User: The target is a colicin D immunity protein domain-containing protein from Sneathia.

Target sequence: MKFIDYINKIKKHLSNPNKTCDEYFKFYMEIDSNYPSKNLSYDEEYFVDDIREVTEYTEYWNKTKHFKKLDEELKKVLAKYGY

Starting antibody Fv, numbered sequentially along each chain: VH: EVQLLESGGGLVQPGGSLRLSCAASGFTFSSTSMAWVRQAPGKGLEWVSRIRNSDGSTHYADSVKGRFTISRDNSKNTLYLQMNSLRAEDTAVYYCAGGFSYDTLRGIRYLPGSYSHWGQGTLVTVSS VL: DIQMTQSPSSLSASVGDRVTITCRASQSIHILLAWYQQKPGKAPKLLIYKADRLHTGVPSRFSGSGSGTEFSLTISGLQPDDFATYYCQQESDESGTFGQGTKVEIK

A model of the two together, with the target as the first chain:
Amino acid sequence: MKFIDYINKIKKHLSNPNKTCDEYFKFYMEIDSNYPSKNLSYDEEYFVDDIREVTEYTEYWNKTKHFKKLDEELKKVLAKYGY
Amino acid sequence: EVQLLESGGGLVQPGGSLRLSCAASGFTFSSTSMAWVRQAPGKGLEWVSRIRNSDGSTHYADSVKGRFTISRDNSKNTLYLQMNSLRAEDTAVYYCAGGFSYDTLRGIRYLPGSYSHWGQGTLVTVSS
Amino acid sequence: DIQMTQSPSSLSASVGDRVTITCRASQSIHILLAWYQQKPGKAPKLLIYKADRLHTGVPSRFSGSGSGTEFSLTISGLQPDDFATYYCQQESDESGTFGQGTKVEIK
């Protein structure tokens, strides 16, 4: 996955305030499994690392309303890197 | 135990050449981004060159660009710095440095910097 | 390219003091800043990465803060072992520029 596609998927997900539990799970599983790894700048590599830190816990959180907490963590990461 | 051991330093005249080596052990060298950092006597740290594990790309400080070449041999767990057209201002201790890594639920992850692995340095003196 | 300016260049403090070292970048580096400690005749050691994350084994009296262009390293309850020179390094681009260093002397 190209970095720009990764960012756009994350932003699109966060722009939707009304997600079902299944939509949450599908997004987080997809992003956790499909992240950019080639042709990254240094700041992009660090950003992907921070996003992956949030998403790797998806299976642990999948039973509850924890997805809203994961969304807030994603927003924090975007803000840290100026996205 | 992580170890980085620099070698190849010494006394050389201006315009000369040296090749530094850094032998690595105790970590997955092929997955680690590496750098050379130098320190002139009594001075601060200066970044010299980096080589990325992800795509093998190389980068150089303006002060050494065109004169120094960084390379790695993953089969020997060794980082190199070829230094040509040496100048008096290149006199320094040269450190080999390796990027940070940590354990996650998905295995070991590697950062391209945040150098957690350092050698003890090798002295290069450029003097007539 | 990216200039890193540390202040102060040196300081003297007593055991138990709280000391703060600052680092300023010439442009935004977001949170991509590391701090290192170096003792005389030794290689540097990583203290903090991503501006505020403590490296494994580093005592909790060390803390980092900041984002954008201004960053700080704080040592709360200075110990004799903390006598060293401290460097910041930006990691936002390929250059990996260091600050000039801050020497911390124990009174």
């Amino acid at each position: 996955m190209k970095f720009i596609d990764y960012i756009n998927k994350i932003k699109k997900h966060l722009s939707n305030p009304n997600k079902t539990c299944d939509e949450y799970f599908k997004f987080y599983m997809e992003i956790d499994s499909n992240y950019p790894s080639k042709n990254l700048s240094y700041d992009e590599e660090y950003f992907v690392d921070d996003i992956r830190e949030v998403t790797e816990y998806t299976e642990y959180w999948n039973k509850t309303k924890h997805f809203k907490k994961l969304d807030e963590e994603l927003k924090k990461v975007l803000a840290k890197y100026g996205y | 135990e992580v170890q980085l051991l620099e070698s190849g330093g010494g006394l050389v005249q201006p315009g000369g050449s040296l090749r530094l080596s850094c032998a690595a052990s105790g970590f997955t060298f092929s997955s680690t981004s590496m750098a050379w950092v130098r320190q002139a006597p009594g001075k601060g740290l200066e970044w010299v060159s980096r080589i990325r594990n992800s795509d093998g790309s190389t980068h150089y400080a303006d002060s050494v660009k065109g004169r120094f070449t960084i390379s790695r041999d993953n089969s020997k767990n060794t980082l190199y710095l070829q230094m040509n057209s040496l100048r008096a201002e290149d006199t320094a201790v040269y450190y080999c440095a390796g990027g940070f890594s940590y354990d996650t639920l998905r295995g070991i992850r590697y950062l391209p910097g945040s150098y957690s692995h350092w050698g003890q340095g090798t002295l290069v003196t450029v003097s007539s | 390219d990216i200039q890193m300016t540390q202040s102060p260049s040196s300081l003297s403090a007593s055991v138990g003091d709280r000391v703060t070292i600052t680092c300023r970048a010439s442009q935004s580096i977001h949170i991509l800043l590391a701090w290192y400690q170096q003792k005389p005749g030794k290689a540097p050691k990583l203290l903090i990465y991503k501006a505020d994350r403590l490296h494994t084994g580093v005592p909790s009296r060390f803390s980092g803060s900041g984002s954008g262009t201004e960053f700080s390293l704080t040592i709360s309850g200075l110990q004799p072992d903390d006598f060293a020179t401290y460097y910041c390094q930006q990691e936002s681009d390929e250059s990996g520029t260091f600050g000039q260093g801050t020497k911390v002397e124990i009174k």

Model: All structures and binding changes discussed here are computed predictions, not laboratory measurements.

User: Would the variant with heavy Y102Q and S114G be a stronger or a weaker candidate for binding the target?

Model: Weaker, the prediction suggests. Heavy Y102 rests against target D49 and hydrogen-bonds to it, whereas glutamine only grazes D49 and E53. Heavy S114 hydrogen-bonds to target Y46, which glycine hardly reaches. Either loss could be responsible, and the starting design remains the parent.

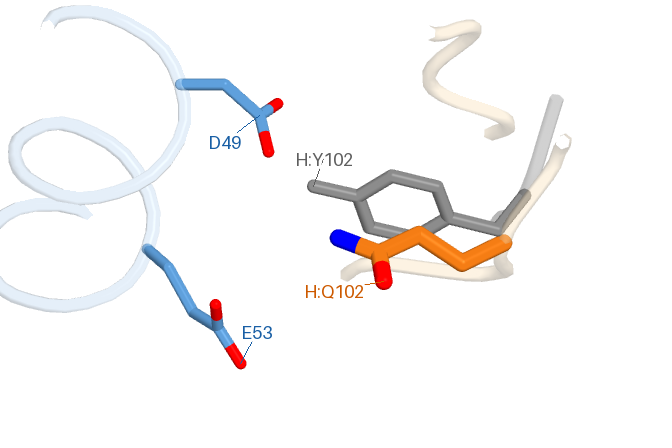
Heavy Y102Q near target D49 and E53, with the old side chain gray, the new one orange and target residues blue. Throughout, dashed lines are the polar contacts of just the one model drawn; a bond that most other predictions lack is treated as absent in the text.

User: Can you help me understand how light H30K and D93S affect recognition of the target?

Model: Predicted recognition improves. At light 30, lysine gives up histidine's hydrogen bond to the target Y81 backbone but still lies against that residue, and adds a salt bridge to D43. Light D93 only brushes target Y42, and serine makes no lasting contact. Adding a positive charge and removing a negative one plausibly both suit this acidic surface. This variant becomes the parent.

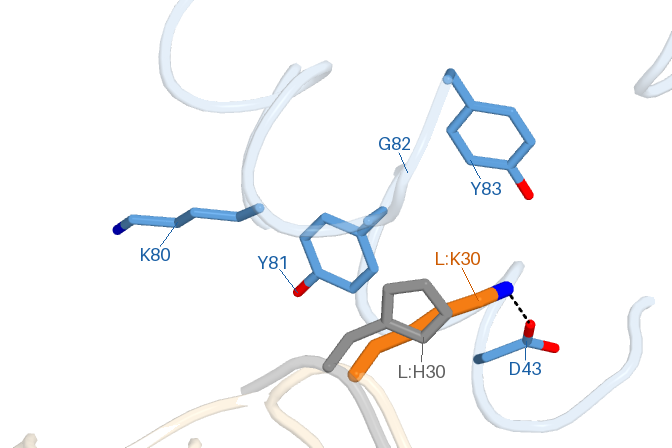
Light H30K with target D43, K80 and Y81.

User: Hypothetically, would heavy R106H with light E91H make binding worse or better?

Model: Neither, by prediction. Histidine at heavy 106 keeps arginine's packing and hydrogen bond with target E56 but loses the salt bridges to D32 and E59. Light H91 stays against target Y46 without glutamate's hydrogen bond. These bonds may be dispensable, or the mutations may offset each other. The parent stays.

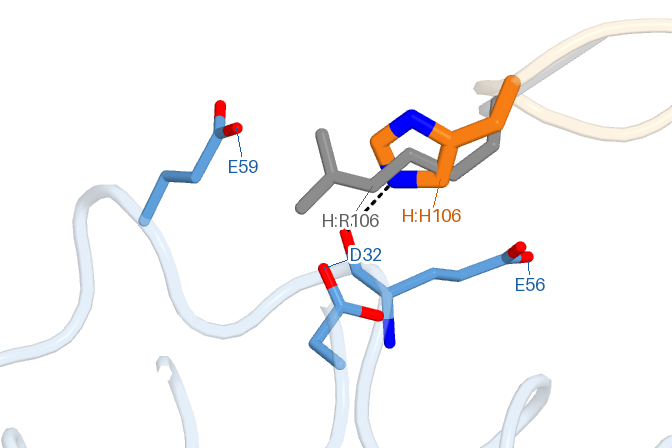
Heavy R106H with target D32, E56 and E59.

User: Is a variant with heavy L111E and light E94S a stronger or weaker candidate?

Model: Stronger, it seems from the prediction. Heavy L111 touches target Y46 and D49; glutamate leaves D49 but keeps the Y46 packing and adds a hydrogen bond there. Light S94 settles against target Y42, which E94 only skims. Heavy S54 and light S92 also gain hydrogen bonds to target E45 and D43, respectively, while heavy Y102 loses its hold on D49. A closer fit around the two target tyrosines may explain the gain. Both mutations join the parent.

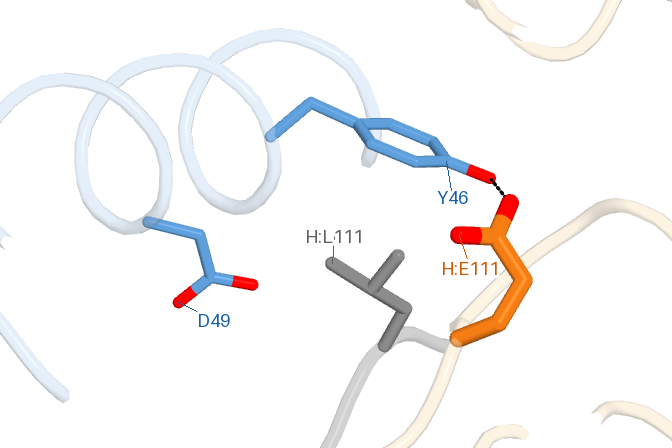
Heavy L111E with target Y46 and D49.

User: What do heavy R106G and light S92F do to recognition?

Model: Recognition is predicted to suffer. Glycine loses heavy R106's salt bridge to target D32 and nearly all its contact with E56. Light F92 leans on target D43, but the backbone hydrogen bond that S92 makes there disappears. Since the histidine variant holds up without D32, the E56 contact or the light mutation may matter more. Neither mutation is kept.

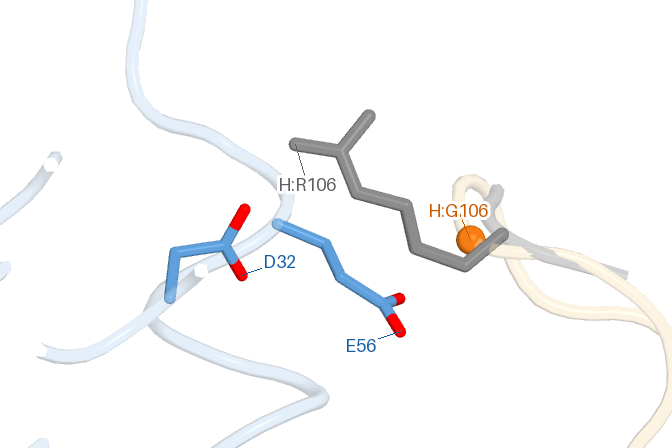
Heavy R106G with target D32 and E56.

User: Would heavy Y102K plus G113W make binding worse or better?

Model: Much worse, as modelled. Heavy K102 forms salt bridges to target D49 and E53, which the tyrosine now scarcely touches. Heavy W113 keeps glycine's backbone hydrogen bond to target Y46 and adds packing against Y42 and Y46. However, heavy E111 loses its Y46 hydrogen bond and ends up near the like charges of D49 and E53, and heavy R50 and S54 lose hydrogen bonds too. The bulky tryptophan may disturb the loop's fit. The parent stands.

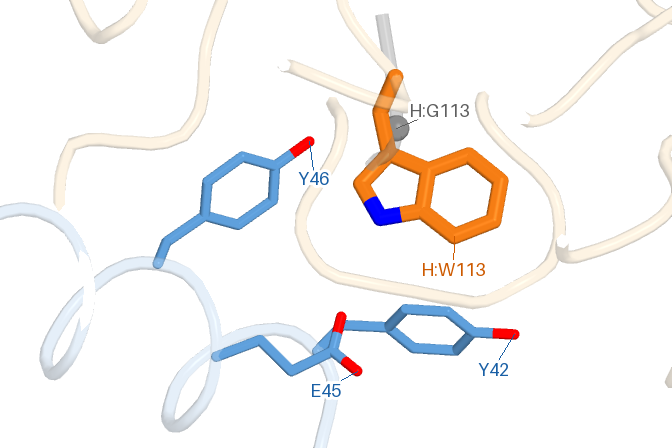
Heavy G113W with target Y42, E45 and Y46.

User: Would heavy R52F and T104R give a stronger or weaker candidate?

Model: Far weaker, the prediction indicates. In the parent, heavy R52 forms a salt bridge with target E45, hydrogen-bonds to the L40 and S41 backbone and lies against Y42. Heavy T104 hydrogen-bonds to target E56. Phenylalanine cannot supply arginine's polar bonds, but the variant has no reliably placed complex, so its contacts are unknown. It is set aside.

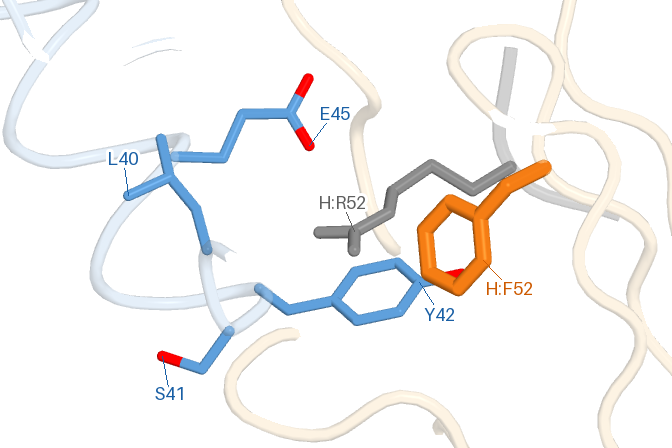
Heavy R52F laid onto the parent's pose, with target L40, S41, Y42 and E45.

User: How is recognition affected by heavy L105Y and light I31F?

Model: Predicted recognition suffers badly. Heavy L105 nestles against target E56 and Y57, with a backbone hydrogen bond to E56, while light I31 sits against target K80 and Y81. Aromatic rings may be too large for one or both sites, though the variant's binding position is too uncertain to tell. The parent is unchanged.

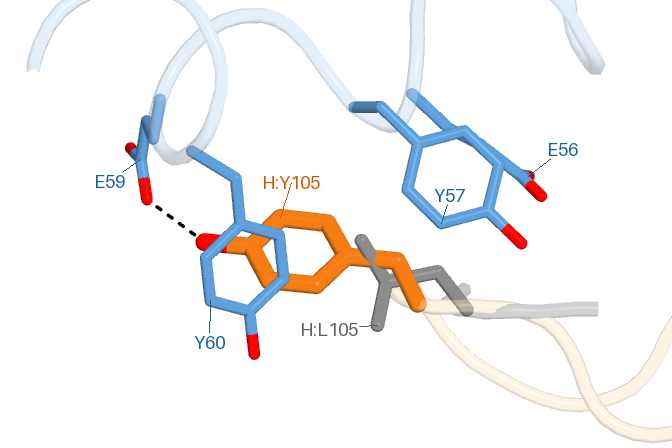
Heavy L105Y with target E56, Y57, E59 and Y60.

User: Suppose we have heavy R52Y and light S94D. Worse or better?

Model: Far worse in the prediction, with no dependable pose. Tyrosine removes the charge that pairs heavy R52 with target E45, and aspartate returns an acid to light 94, where serine touches target Y42. Both aromatic replacements of heavy R52 fare poorly, suggesting that arginine matters, although each has a companion mutation. Neither change carries forward.

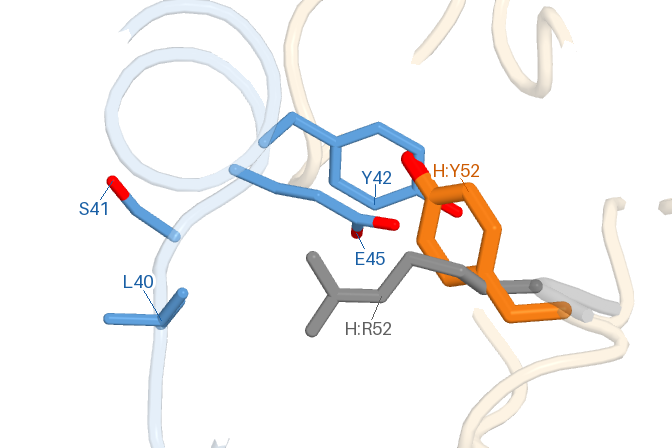
Heavy R52Y laid onto the parent's pose, with target L40, S41, Y42 and E45.

User: Is the heavy P112A, light S92T variant a stronger or weaker candidate?

Model: Much weaker, it appears computationally. Heavy P112 fits against target Y42, E45 and Y46; alanine offers only a backbone hydrogen bond to Y46, and neighbouring heavy G113 loses its own. Light T92 drops serine's backbone bond to target D43 and merely brushes Y42. Proline's ring may both fill space and hold the loop in shape. The parent remains.

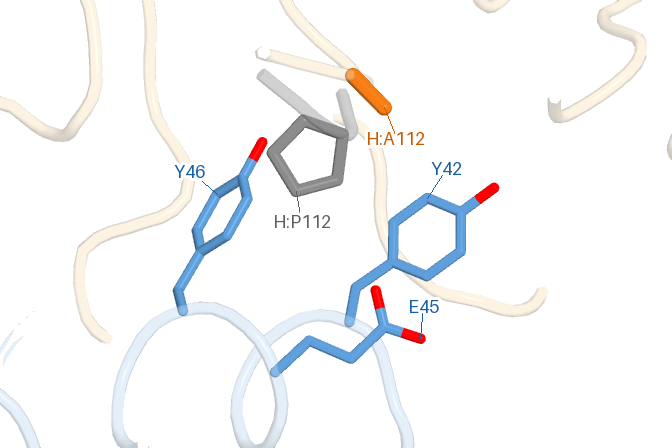
Heavy P112A with target Y42, E45 and Y46.

User: I wonder how heavy R50Q and light L32F change recognition.

Model: It is predicted to suffer severely. Heavy R50 touches and hydrogen-bonds to target Y42, and light L32 sits among target D43, Y46 and Y81. Glutamine shortens the reach and phenylalanine could crowd its site, but these are guesses because the variant cannot be positioned with confidence. Both are dropped.

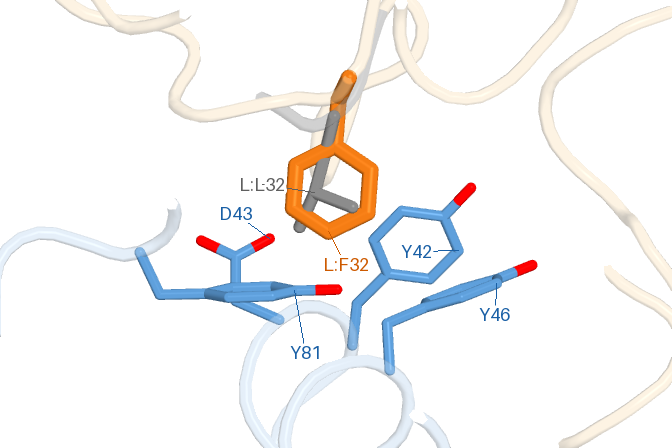
Light L32F with target Y42, D43, Y46 and Y81.

User: Hypothetically, would heavy T32I with light E91Y be worse or better for binding?

Model: Better, by prediction. Neither residue at heavy 32 contacts the target consistently. Light Y91 lies against target Y46 as glutamate does, but offers an aromatic surface and removes a negative charge. Elsewhere, heavy H59 gains a hydrogen bond to target Y42 and heavy Y102 engages E53, while some contacts with L40 and E45 fade. The light tyrosine is the more obvious explanation, though an indirect effect of heavy I32 is possible. This is the new parent.

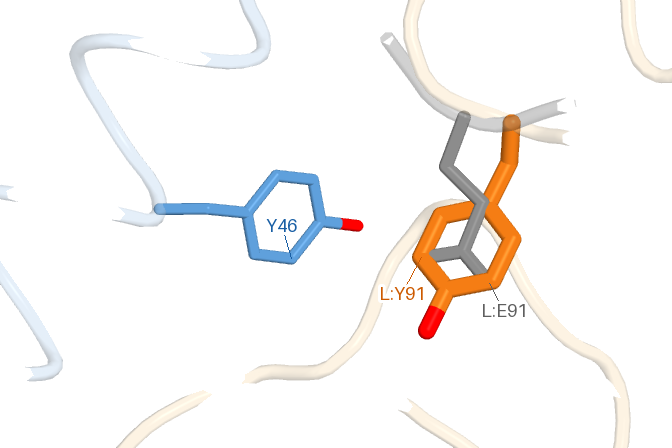
Light E91Y with target Y46.

User: Would heavy T104S and R106G make a stronger or weaker candidate?

Model: Far weaker in the model, which finds no convincing arrangement. In the parent, heavy T104 touches target E53 and hydrogen-bonds to E56, while heavy R106 pairs with D32 and also holds E56. Trimming both probably leaves too little contact at this acidic patch. The parent is retained.

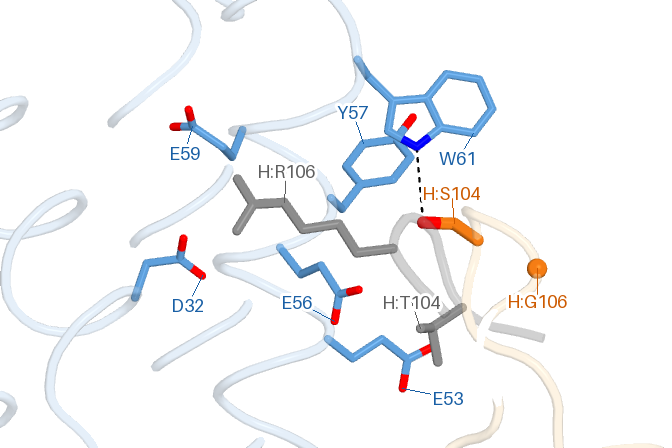
Heavy T104S and R106G with target D32, E53, E56 and Y57.

User: What effect do heavy E111K and light R53K have on recognition?

Model: Predicted recognition falls sharply. Heavy K111 still touches target Y46 but trades glutamate's hydrogen bond for salt bridges to D50 and E53. Those are light R53's partners in the parent; light K53 loses both and sits near positively charged target K80. The new salt bridges thus seem only to replace existing ones, while the Y46 bond is lost. The variant is not kept.

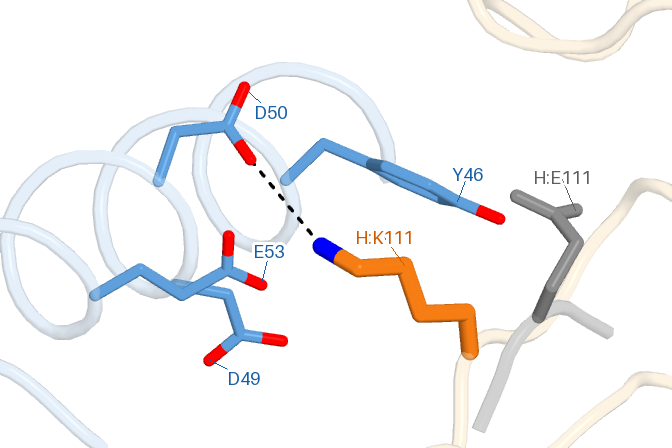
Heavy E111K with target Y46, D49, D50 and E53.

User: Would binding be worse or better with heavy R106Y and G113N?

Model: Worse, as computed. Heavy Y106 still rests on target E56 but lacks arginine's backbone hydrogen bond to it and the D32 salt bridge. Heavy N113 bonds to target Y46 through its side chain, replacing glycine's backbone bond. Either change could loosen the loop's fit, and the parent stays.

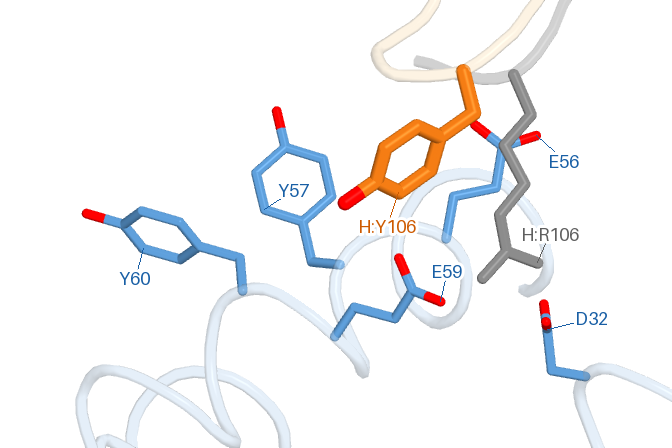
Heavy R106Y with target D32, E56 and Y57.

User: Is a variant carrying heavy L105P and light Y91E stronger or weaker as a candidate?

Model: Much weaker, the prediction says. Heavy P105 keeps leucine's contact with target E56 and Y57, but proline has no backbone NH to donate, and the hydrogen bond to E56 vanishes. Light E91 gains a hydrogen bond to target Y46, yet the heavy H59 and Y102 contacts that arrived with Y91 disappear. That fits a benefit from the tyrosine, although proline may share the blame. The parent holds.

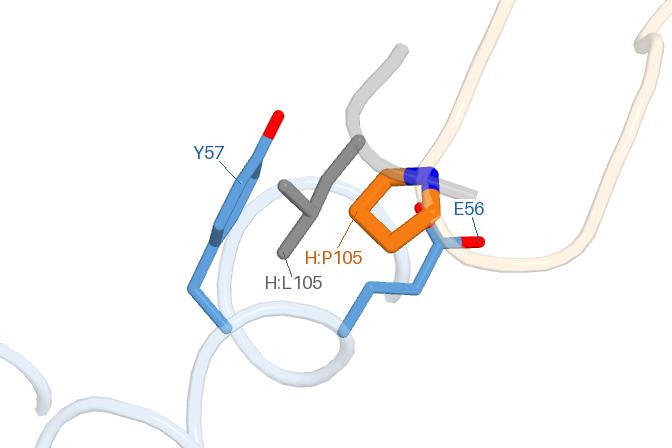
Heavy L105P with target E56 and Y57.

User: How do heavy R50Y and G113A affect recognition?

Model: Recognition is expected to suffer. Heavy R50 only grazes target Y42 in this parent, and tyrosine makes no stable contact. Heavy A113 loses glycine's backbone hydrogen bond to target Y46, and light S94 slips off Y42. Even a methyl group may be unwelcome at heavy 113, though no variant tests that position alone. Neither mutation is adopted.

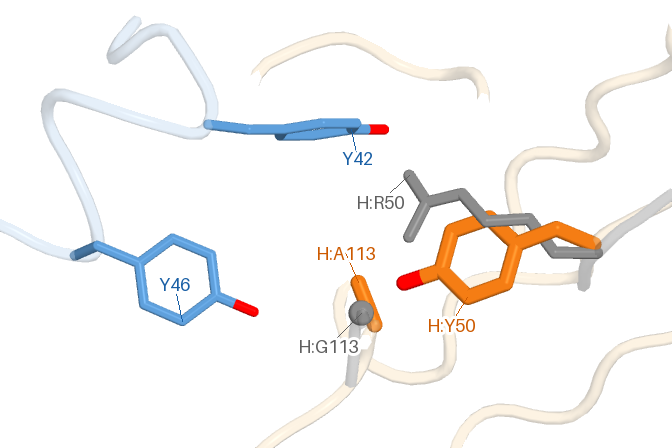
Heavy G113A and R50Y with target Y42 and Y46.

User: Which design is best overall, and what does this target want from a binder?

Model: The best carries heavy T32I and L111E with light H30K, E91Y, D93S and E94S. It is predicted to bind far better than the starting design, with a confidently modelled interface.

Final sequence: VH: EVQLLESGGGLVQPGGSLRLSCAASGFTFSSISMAWVRQAPGKGLEWVSRIRNSDGSTHYADSVKGRFTISRDNSKNTLYLQMNSLRAEDTAVYYCAGGFSYDTLRGIRYEPGSYSHWGQGTLVTVSS VL: DIQMTQSPSSLSASVGDRVTITCRASQSIKILLAWYQQKPGKAPKLLIYKADRLHTGVPSRFSGSGSGTEFSLTISGLQPDDFATYYCQQYSSSSGTFGQGTKVEIK

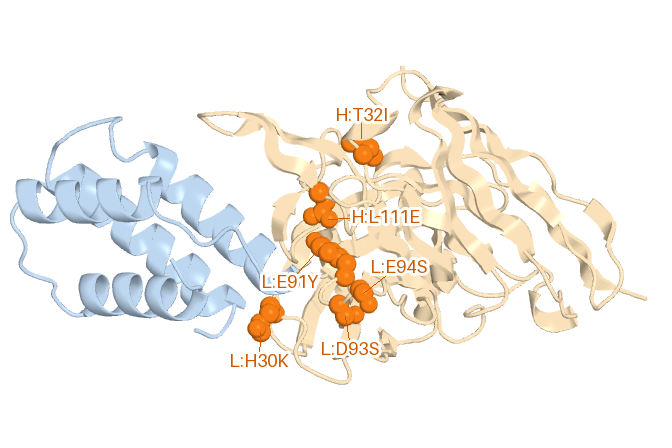
The final complex, with the target pale blue, the binder pale orange and side chains that differ from the start as orange spheres.

Because the mutations come in pairs, individual preferences are inferences. The predictions favor a close fit around target Y46: an aromatic ring at light 91, a hydrogen-bonding glutamate at heavy 111, proline at heavy 112 and glycine at heavy 113. They favor small, neutral serines at light 93 and 94, near target Y42, and aliphatic side chains at heavy 105, light 31 and light 32.

Around this centre, they favor positive residues matched to target acids: light K30 to D43, heavy R52 to E45, heavy R109 to D49 and E56, light K50 to D50, and light R53 to D50 and E53. Heavy Y102, T104, L105 and R106 hold the E53 to Y57 stretch, with histidine apparently tolerable at heavy 106.

They disfavor aromatic replacements at heavy 52 or the aliphatic sites, any side chain tried at heavy 113, replacing light S92, and changes that cost the backbone hydrogen bonds to target E56. Positive charge alone is not enough: the variants with lysine at heavy 102 or 111 gain salt bridges and are still predicted to bind far worse.